Scientist: The target is an IS1595 family transposase from the Bacteroidota/Chlorobiota group, an enzyme of the kind that moves DNA, and the chain shown may be only one domain of it. Target sequence: MNNKYVNRAKISEAKFRELVRYFVLDLNAKQIAELTKLNRNTVNRYLTEIRRKIDRYCTATSELPRVQSGPPDASKGADIQYVLIRYYRGKIITDPVFGSGNRSLNDQTWVKTSSETGFSLVIDPETGTTVPLTQDSARDQGDTGMNRVKSFWANAKTRMAKFKGLHPSTYRYHLRECEFRFNNRDKDLYQLLLKILRKDPLF
The starting binder is a 70-residue minibinder, and it serves as the first template. Starting sequence: MEEKMTREELAFELLKLMSQFSYHLADFDVAIEKLEKGENDEWYIKVAKELIEFLEKAKKKIKEAIEKLR

Predicted structure:
Amino acid sequence: MNNKYVNRAKISEAKFRELVRYFVLDLNAKQIAELTKLNRNTVNRYLTEIRRKIDRYCTATSELPRVQSGPPDASKGADIQYVLIRYYRGKIITDPVFGSGNRSLNDQTWVKTSSETGFSLVIDPETGTTVPLTQDSARDQGDTGMNRVKSFWANAKTRMAKFKGLHPSTYRYHLRECEFRFNNRDKDLYQLLLKILRKDPLF
Amino acid sequence: MEEKMTREELAFELLKLMSQFSYHLADFDVAIEKLEKGENDEWYIKVAKELIEFLEKAKKKIKEAIEKLR
């Protein structure tokens, strides 16, 4: 079956585009399965892969280095130690940090990033406790970036609460989906996602 | 879509507007939290202006969609 977005596809390109449109509209897997007439497990598998492609896109287009660069499922058994959310040049940049990951053990390294003039929010994902950090705010005149980071997190918490018991290995994919949707909220997200998937097909 | 709009196309446009509206709600959640702490600044005014601009755009889109509805 010929499908520009999915290698060795078992569904038509038209059906896949329909699935993507509903995903962009933020429908859940049950709703998408009902509307597309696809098996729910099939829909879940496609959405998982779309989130992986979104994560790769977010990493490749990031203007700041990510704290951990490997895929999250490579950190088996590790818990999320904290979530770092940064605001830089109008973009939200999210980094859940795993305890057994390749993160700096010096807490002041990520707090005292001297090359950044941005706003950061450090979050304990278990309690929801937040620590706002501002680096060299004198260079950041008229910017309300901390309010943007807090607003992003308020929305992201609500969206992520819909997924019961997020496994640590999938937490980053859902958080990066929130990042992607927020950073592109004023764009045609359907056309953008199709363009991404054309360059990086599923499977 | 210049001449006519289906009910399905209208539903999609409404869902897009609802999604965008949720970001404005989150902005106001932050503004309310700041006001409750006595931290009043330009943030409330900024998010209010952004909401008004969004609502005017949404009103225009809905009005145009109703005129094109089959």
């Amino acid at each position: 079956m010929n499908n520009k977005y999915v290698n060795r596809a078992k569904i038509s390109e038209a059906k896949f585009r329909e699935l993507v449109r509903y995903f962009v509209l933020d429908l859940n897997a049950k709703q998408i399965a009902e509307l597309t007439k696809l098996n729910r497990n099939t829909v879940n598998r496609y959405l998982t892969e779309i989130r992986r492609k979104i994560d790769r896109y977010c990493t490749a287009t990031s203007e700041l280095p990510r704290v951990q660069s490997g895929p999250p499922d490579a950190s088996k058994g590790a818990d999320i130690q904290y979530v770092l959310i940064r605001y830089y040049r109008g973009k939200i940049i999210t980094d859940p940090v795993f305890g057994s990951g390749n993160r700096s053990l010096n807490d002041q390294t990520w707090v005292k990033t001297s090359s950044e003039t941005g706003f950061s929010l450090v979050i304990d994902p278990e309690t929801g406790t937040t620590v706002p950090l501002t680096q060299d705010s004198a260079r950041d005149q008229g910017d309300t970036g901390m309010n943007r980071v807090k607003s992003f997190w308020a929305n992201a918490k609500t969206r992520m609460a819909k997924f019961k018991g997020l496994h640590p290995s999938t937490y980053r994919y859902h958080l990066r989906e929130c990042e992607f949707r927020f950073n592109n909220r004023d764009k045609d997200l359907y056309q953008l996602l199709l363009k991404i998937l054309r360059k990086d097909p599923l499977f | 879509m210049e001449e006519k709009m289906t009910r399905e196309e209208l539903a999609f446009e409404l869902l897009k507007l609802m999604s965008q509206f949720s970001y404005h709600l989150a902005d106001f959640d932050v503004a309310i939290e700041k006001l409750e702490k006595g931290e009043n600044d330009e943030w409330y005014i900024k998010v209010a202006k952004e909401l008004i601009e969004f609502l005017e755009k949404a009103k225009k889109k809905i009005k145009e969609a109703i005129e094109k509805l089959r």
Where on the target does it sit?

Colleague: Mostly on helices. One patch holds the target's R21, V24 and L25, another runs from D143 to N155, and R181, F182 and Y190 lie nearby, with a loop from R185 to D188. The binder's long helix 1 supplies most contacts, and helix 2 adds W43, K46 and E50. Both the structures and the verdicts on binding here come from computation; no experiment stands behind them.

Scientist: The first trial is W43->T, in helix 2. What happens?

Colleague: It is expected to be a weaker binder, so the template stays as it is. W43 packs against the target's N147 and R148, while T43 only grazes N147. The binder's E50 also loses its salt bridge with R148. Probably threonine is too small to cover this spot.

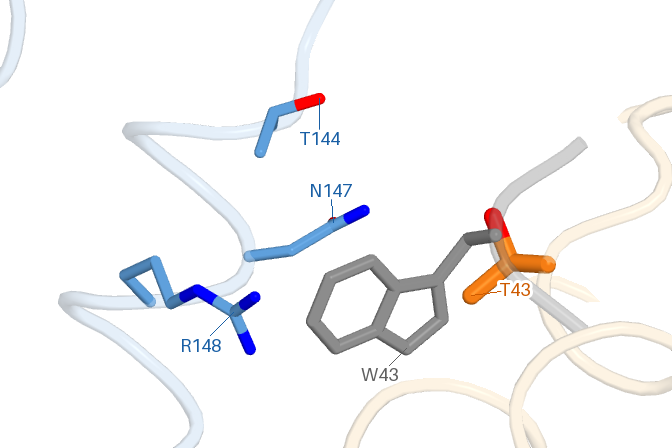
Close-up of W43->T with the target's T144, N147 and R148; the old side chain is gray, the new one orange and the target's residues blue. Dashes in these pictures mark polar contacts in a single prediction; the discussion ignores those that don't recur across predictions.

Scientist: Next is S19->V, in helix 1. How does it compare?

Colleague: This one is expected to be a stronger binder, and V19 joins the template. S19 has no steady contact, whereas V19 packs against the target's L25, a natural match of two nonpolar side chains. Elsewhere, F12 gains contact with Y190 and K16 a salt bridge with D188, while S22 loses its hydrogen bond to N155.

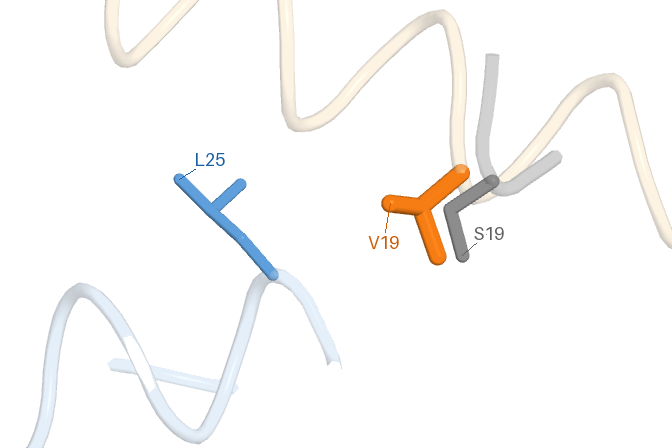
Close-up of S19->V with the target's L25.

Scientist: And E9->Q, near the start of helix 1?

Colleague: Little changes: it is expected to bind about as well as the template, which is kept. E9 only brushes the target's R21, and Q9 has no steady contact, so there is probably little here to lose. F12, K16 and Q20 lose contacts with Y190, D188 and R185 in this model, and the contacts don't explain why that costs nothing.

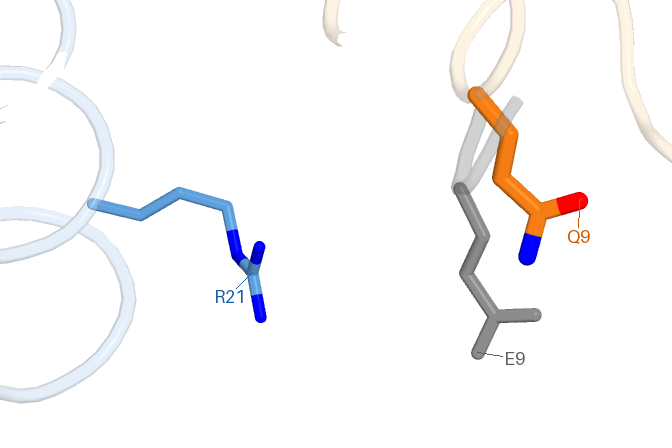
Close-up of E9->Q with the target's R21.

Scientist: What about I52->L, in helix 2?

Colleague: No real difference is expected in binding, and the template is unchanged. Neither side chain touches the target, and one nonpolar residue replaces another of similar size, which may be why the effect is so small. K16 does trade its salt bridge with D188 for packing on L25.

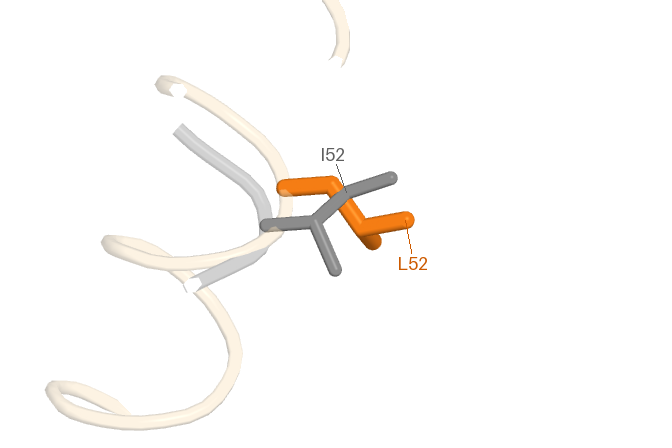
Close-up of I52->L, with no target residue close enough to be drawn.

Scientist: Back at position 43, the substitution is W43->N. What does the prediction say?

Colleague: It is expected to be a much weaker binder, so W43 remains. In the current template, W43 packs against the target's T144, N147 and R148; N43 barely reaches N147. A small polar side chain likely leaves much of that surface uncovered. V19 also loses its packing on L25.

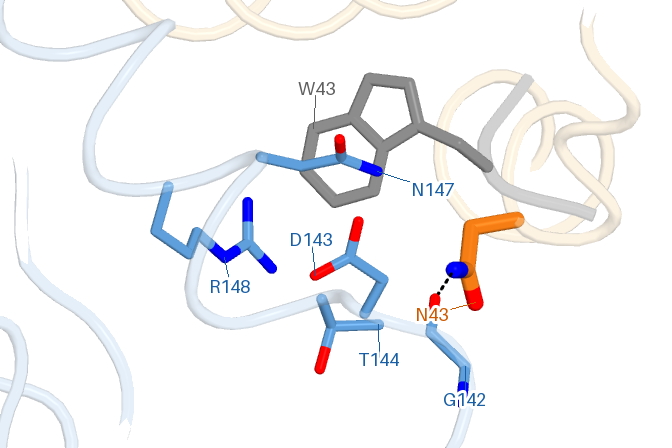
Close-up of W43->N with the target's G142, D143, T144, N147 and R148.

Scientist: Then E8->Y, close to the start of helix 1?

Colleague: Binding is expected to be about equal, and the template carries on without it. Position 8 has no steady contact with either residue, so even a large aromatic ring finds nothing to hold there. Contacts shift elsewhere, with V19 losing L25 and K16 losing D188, but they don't add up to a clear gain or loss.

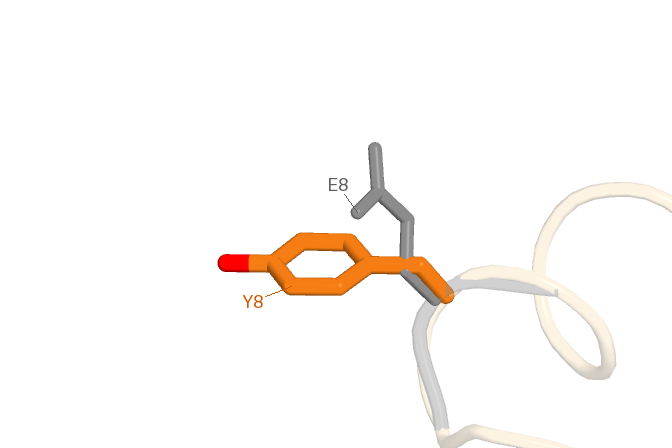
Close-up of E8->Y, with the old binder laid onto the new pose and no target residue close enough to be drawn.

Scientist: K34->N comes next, further along helix 1. Does it matter?

Colleague: Hardly: it is expected to be neither a stronger nor a weaker binder, and K34 stays. The lysine packs against the target's N147, while N34 makes a hydrogen bond to that same residue. One polar contact seems to stand in for the other.

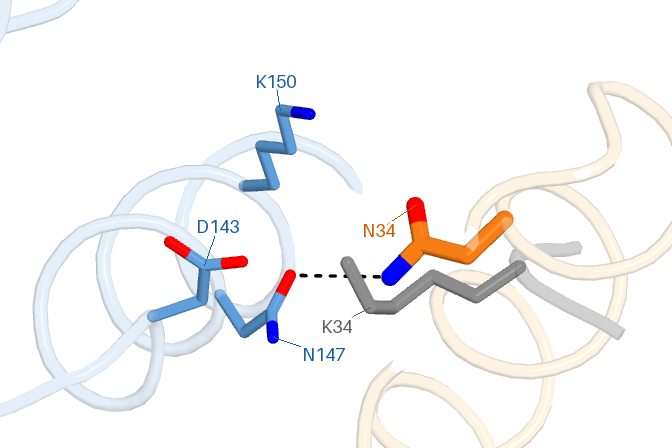
Close-up of K34->N with the target's D143, N147 and K150.

Scientist: And D27->Y, in the middle of helix 1?

Colleague: A much weaker binder is expected, and the template keeps D27. The aspartate forms a salt bridge with the target's R148 and hydrogen bonds to S151 through both its side chain and its backbone. With Y27, the prediction doesn't settle on a reliable placement, so no new contacts can be read. Losing the negative charge beside R148 is a likely part of the problem.

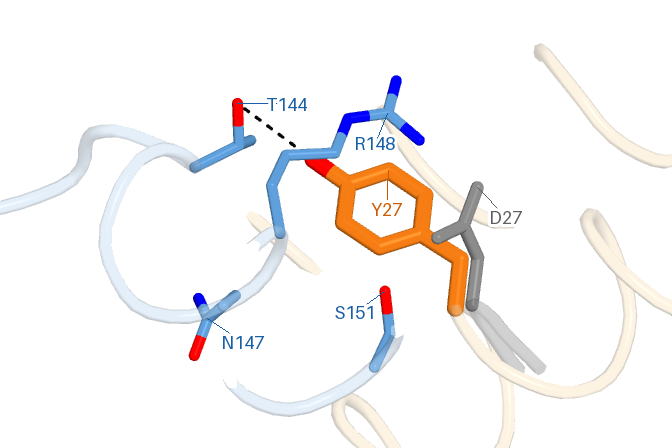
Close-up of D27->Y with the target's T144, N147, R148 and S151.

Scientist: The next trial is W43->L, this time a nonpolar replacement. How does it do?

Colleague: It too is expected to be a much weaker binder, and the template holds. L43 still packs against the target's N147 but gives up T144 and R148, and E50 loses its salt bridge with R148. Being nonpolar is apparently not enough; leucine lacks tryptophan's broad aromatic surface.

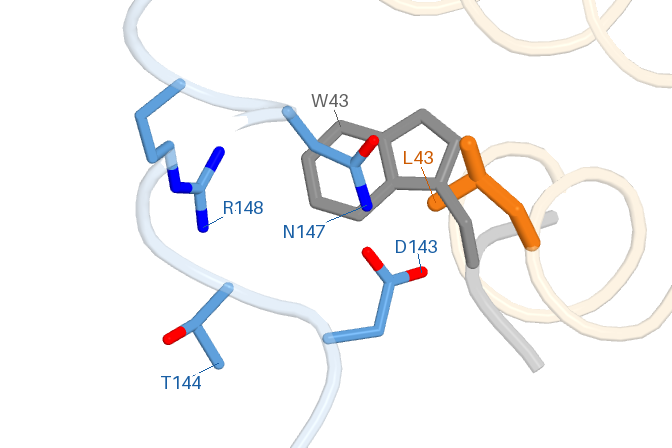
Close-up of W43->L with the target's D143, T144, N147 and R148.

Scientist: What does Q20->H do, in helix 1?

Colleague: It is expected to bind about as well as before, so Q20 is retained. Both side chains hydrogen-bond to the backbone of the target's R185, and keeping that bond may be why little changes. S22 regains N155, while V19 loses L25 and K16 loses D188.

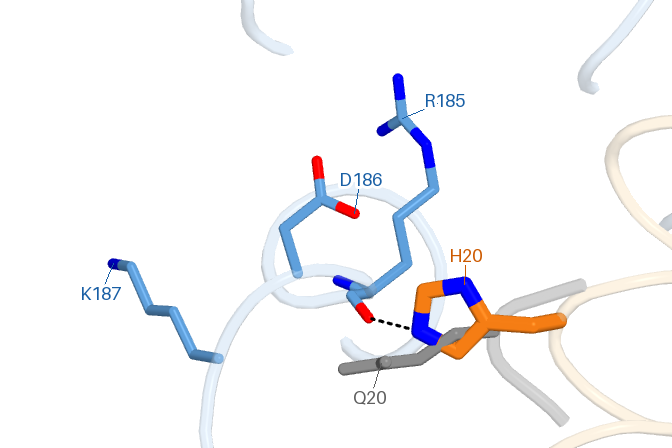
Close-up of Q20->H with the target's R185, D186 and K187.

Scientist: Now K46->I, in helix 2. What is the call?

Colleague: It is expected to be a stronger binder, and I46 enters the template alongside V19. K46 packs against the target's T144 but puts its positive charge near R148, also positive. I46 barely touches either, so the benefit probably comes from removing that repulsion rather than from new packing. Q20 also gains a hydrogen bond to the backbone of K187.

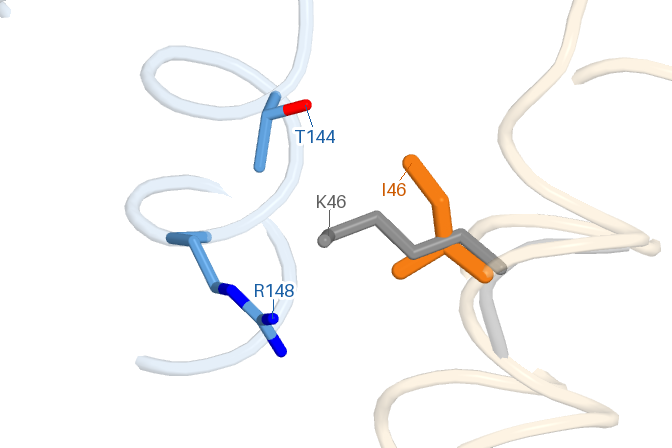
Close-up of K46->I with the target's T144 and R148.

Scientist: K16->R keeps the charge at position 16 in helix 1. Does binding hold up?

Colleague: No, it is expected to be a weaker binder, and K16 stays. The lysine forms a salt bridge with the target's D188; R16 merely grazes L25. Positive charge alone evidently doesn't secure the pairing. F12 loses Y190, Q20 loses K187 and W43 loses T144 as well, so the cause may be spread out.

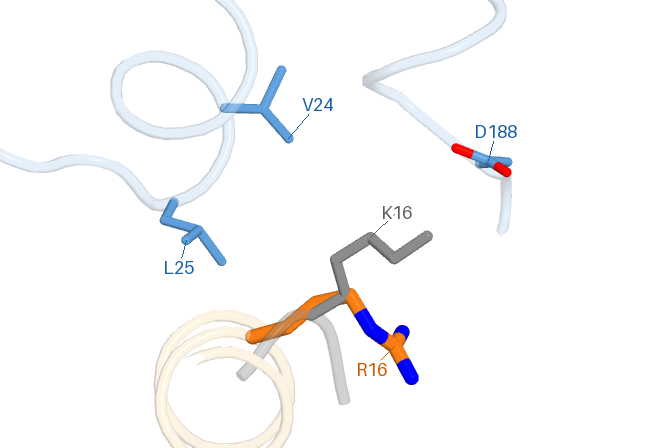
Close-up of K16->R with the target's V24, L25 and D188.

Scientist: Position 43 again, with W43->F?

Colleague: Here the expected binding is about the same, and the template keeps its tryptophan. F43 packs against the same target residues, T144, N147 and R148. A smaller aromatic ring seems to do the job that threonine, asparagine and leucine don't.

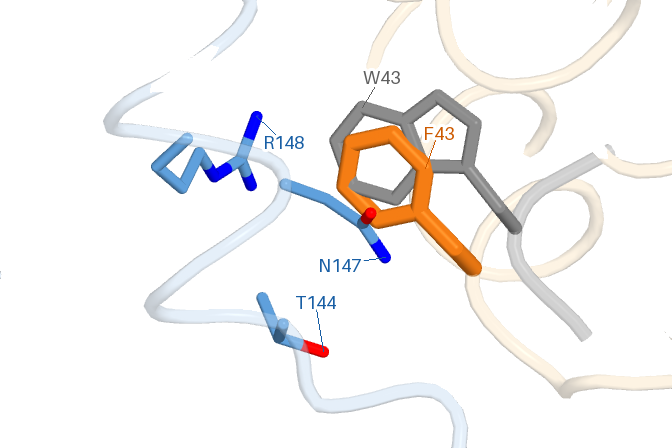
Close-up of W43->F with the target's T144, N147 and R148.

Scientist: And K16->F, which removes the charge?

Colleague: It is expected to be on a par with the template, which doesn't change. F16 gives up the salt bridge with D188 but packs against the target's V24, L25 and L189. Nonpolar contact appears to make up for the lost charge pair, even though Q20 loses its bond to K187.

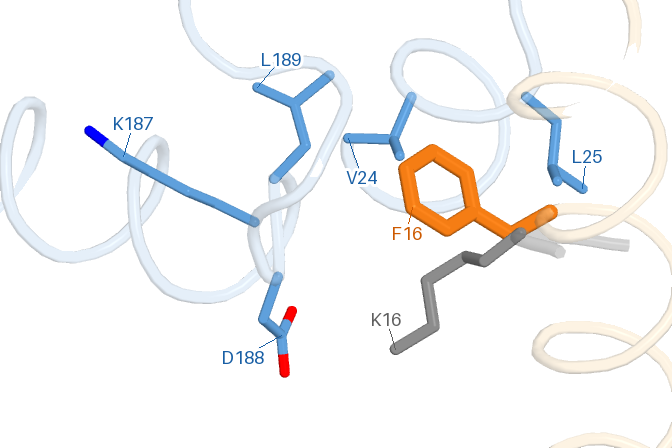
Close-up of K16->F with the target's V24, L25, K187, D188 and L189.

Scientist: Next, A26->V in helix 1. Where does that land?

Colleague: It is expected to be a stronger binder, and V26 is added to the template. A26 only brushes the target's S151 and N155, while V26 packs against A154 and N155; the larger nonpolar side chain probably fills the space better. That comes despite D27 losing its backbone hydrogen bond to S151 and V30 losing N147.

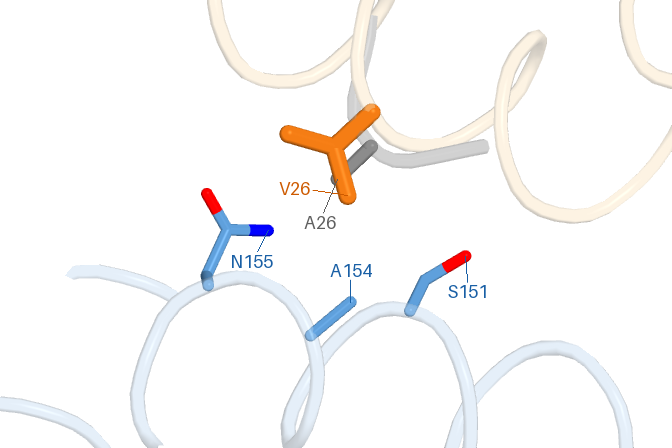
Close-up of A26->V with the target's S151, A154 and N155.

Scientist: What about Q20->W?

Colleague: It is expected to be a much weaker binder, so Q20 remains. The glutamine hydrogen-bonds to the backbone of the target's R185 and K187. W20 packs against R185 and D186 instead, and that contact probably doesn't repay the lost hydrogen bonds.

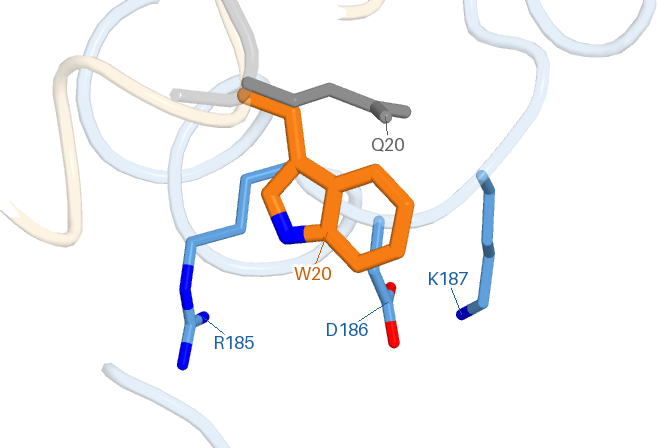
Close-up of Q20->W with the target's R185, D186 and K187.

Scientist: And F12->Q, near the start of helix 1?

Colleague: This is expected to be a much weaker binder, and F12 stays. Phenylalanine packs against the target's R21, L25 and Y190; Q12 keeps the first two but loses Y190. A polar side chain is likely a poor substitute among these neighbors. K16 also loses V24 and D188, so position 12 may not account for everything.

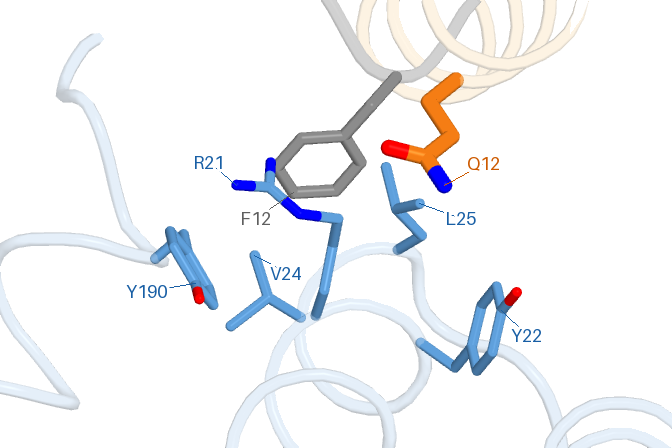
Close-up of F12->Q with the target's R21, Y22, V24, L25 and Y190.

Scientist: So which design comes out best?

Colleague: The template as it now stands, the starting binder with S19->V/K46->I/A26->V. It is expected to be a much stronger binder than the start, and its modelled interface is confident. Best sequence: MEEKMTREELAFELLKLMVQFSYHLVDFDVAIEKLEKGENDEWYIIVAKELIEFLEKAKKKIKEAIEKLR

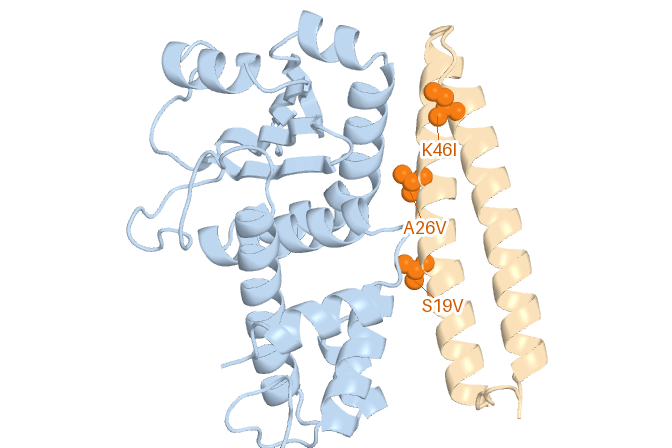
The whole final complex, with the target pale blue, the binder pale orange and the side chains that differ from the start shown as orange spheres.

Scientist: What does this target want from a binder?

Colleague: The predictions favor a nonpolar face on helix 1 against the target's L25 and its neighbors: an aromatic at 12, where glutamine does badly, and valine at 19. Valine at 26 suits A154 and N155. Position 43 wants an aromatic ring, tryptophan or phenylalanine, over T144, N147 and R148.

Polar needs are more local. Position 20 favors a side chain that can hydrogen-bond to the loop at R185, as glutamine and histidine do, and tryptophan is best avoided. D27 is worth keeping near R148 and S151, though only tyrosine is tested there. Position 16 accepts lysine or phenylalanine, but arginine looks worse.

Avoid positive charge at 46, close to R148, where isoleucine is favored. Positions 8, 9 and 52 offer little leverage in the substitutions tried, and 34 tolerates lysine or asparagine. Where neighboring contacts shift along with a substitution, its own share of the effect remains uncertain.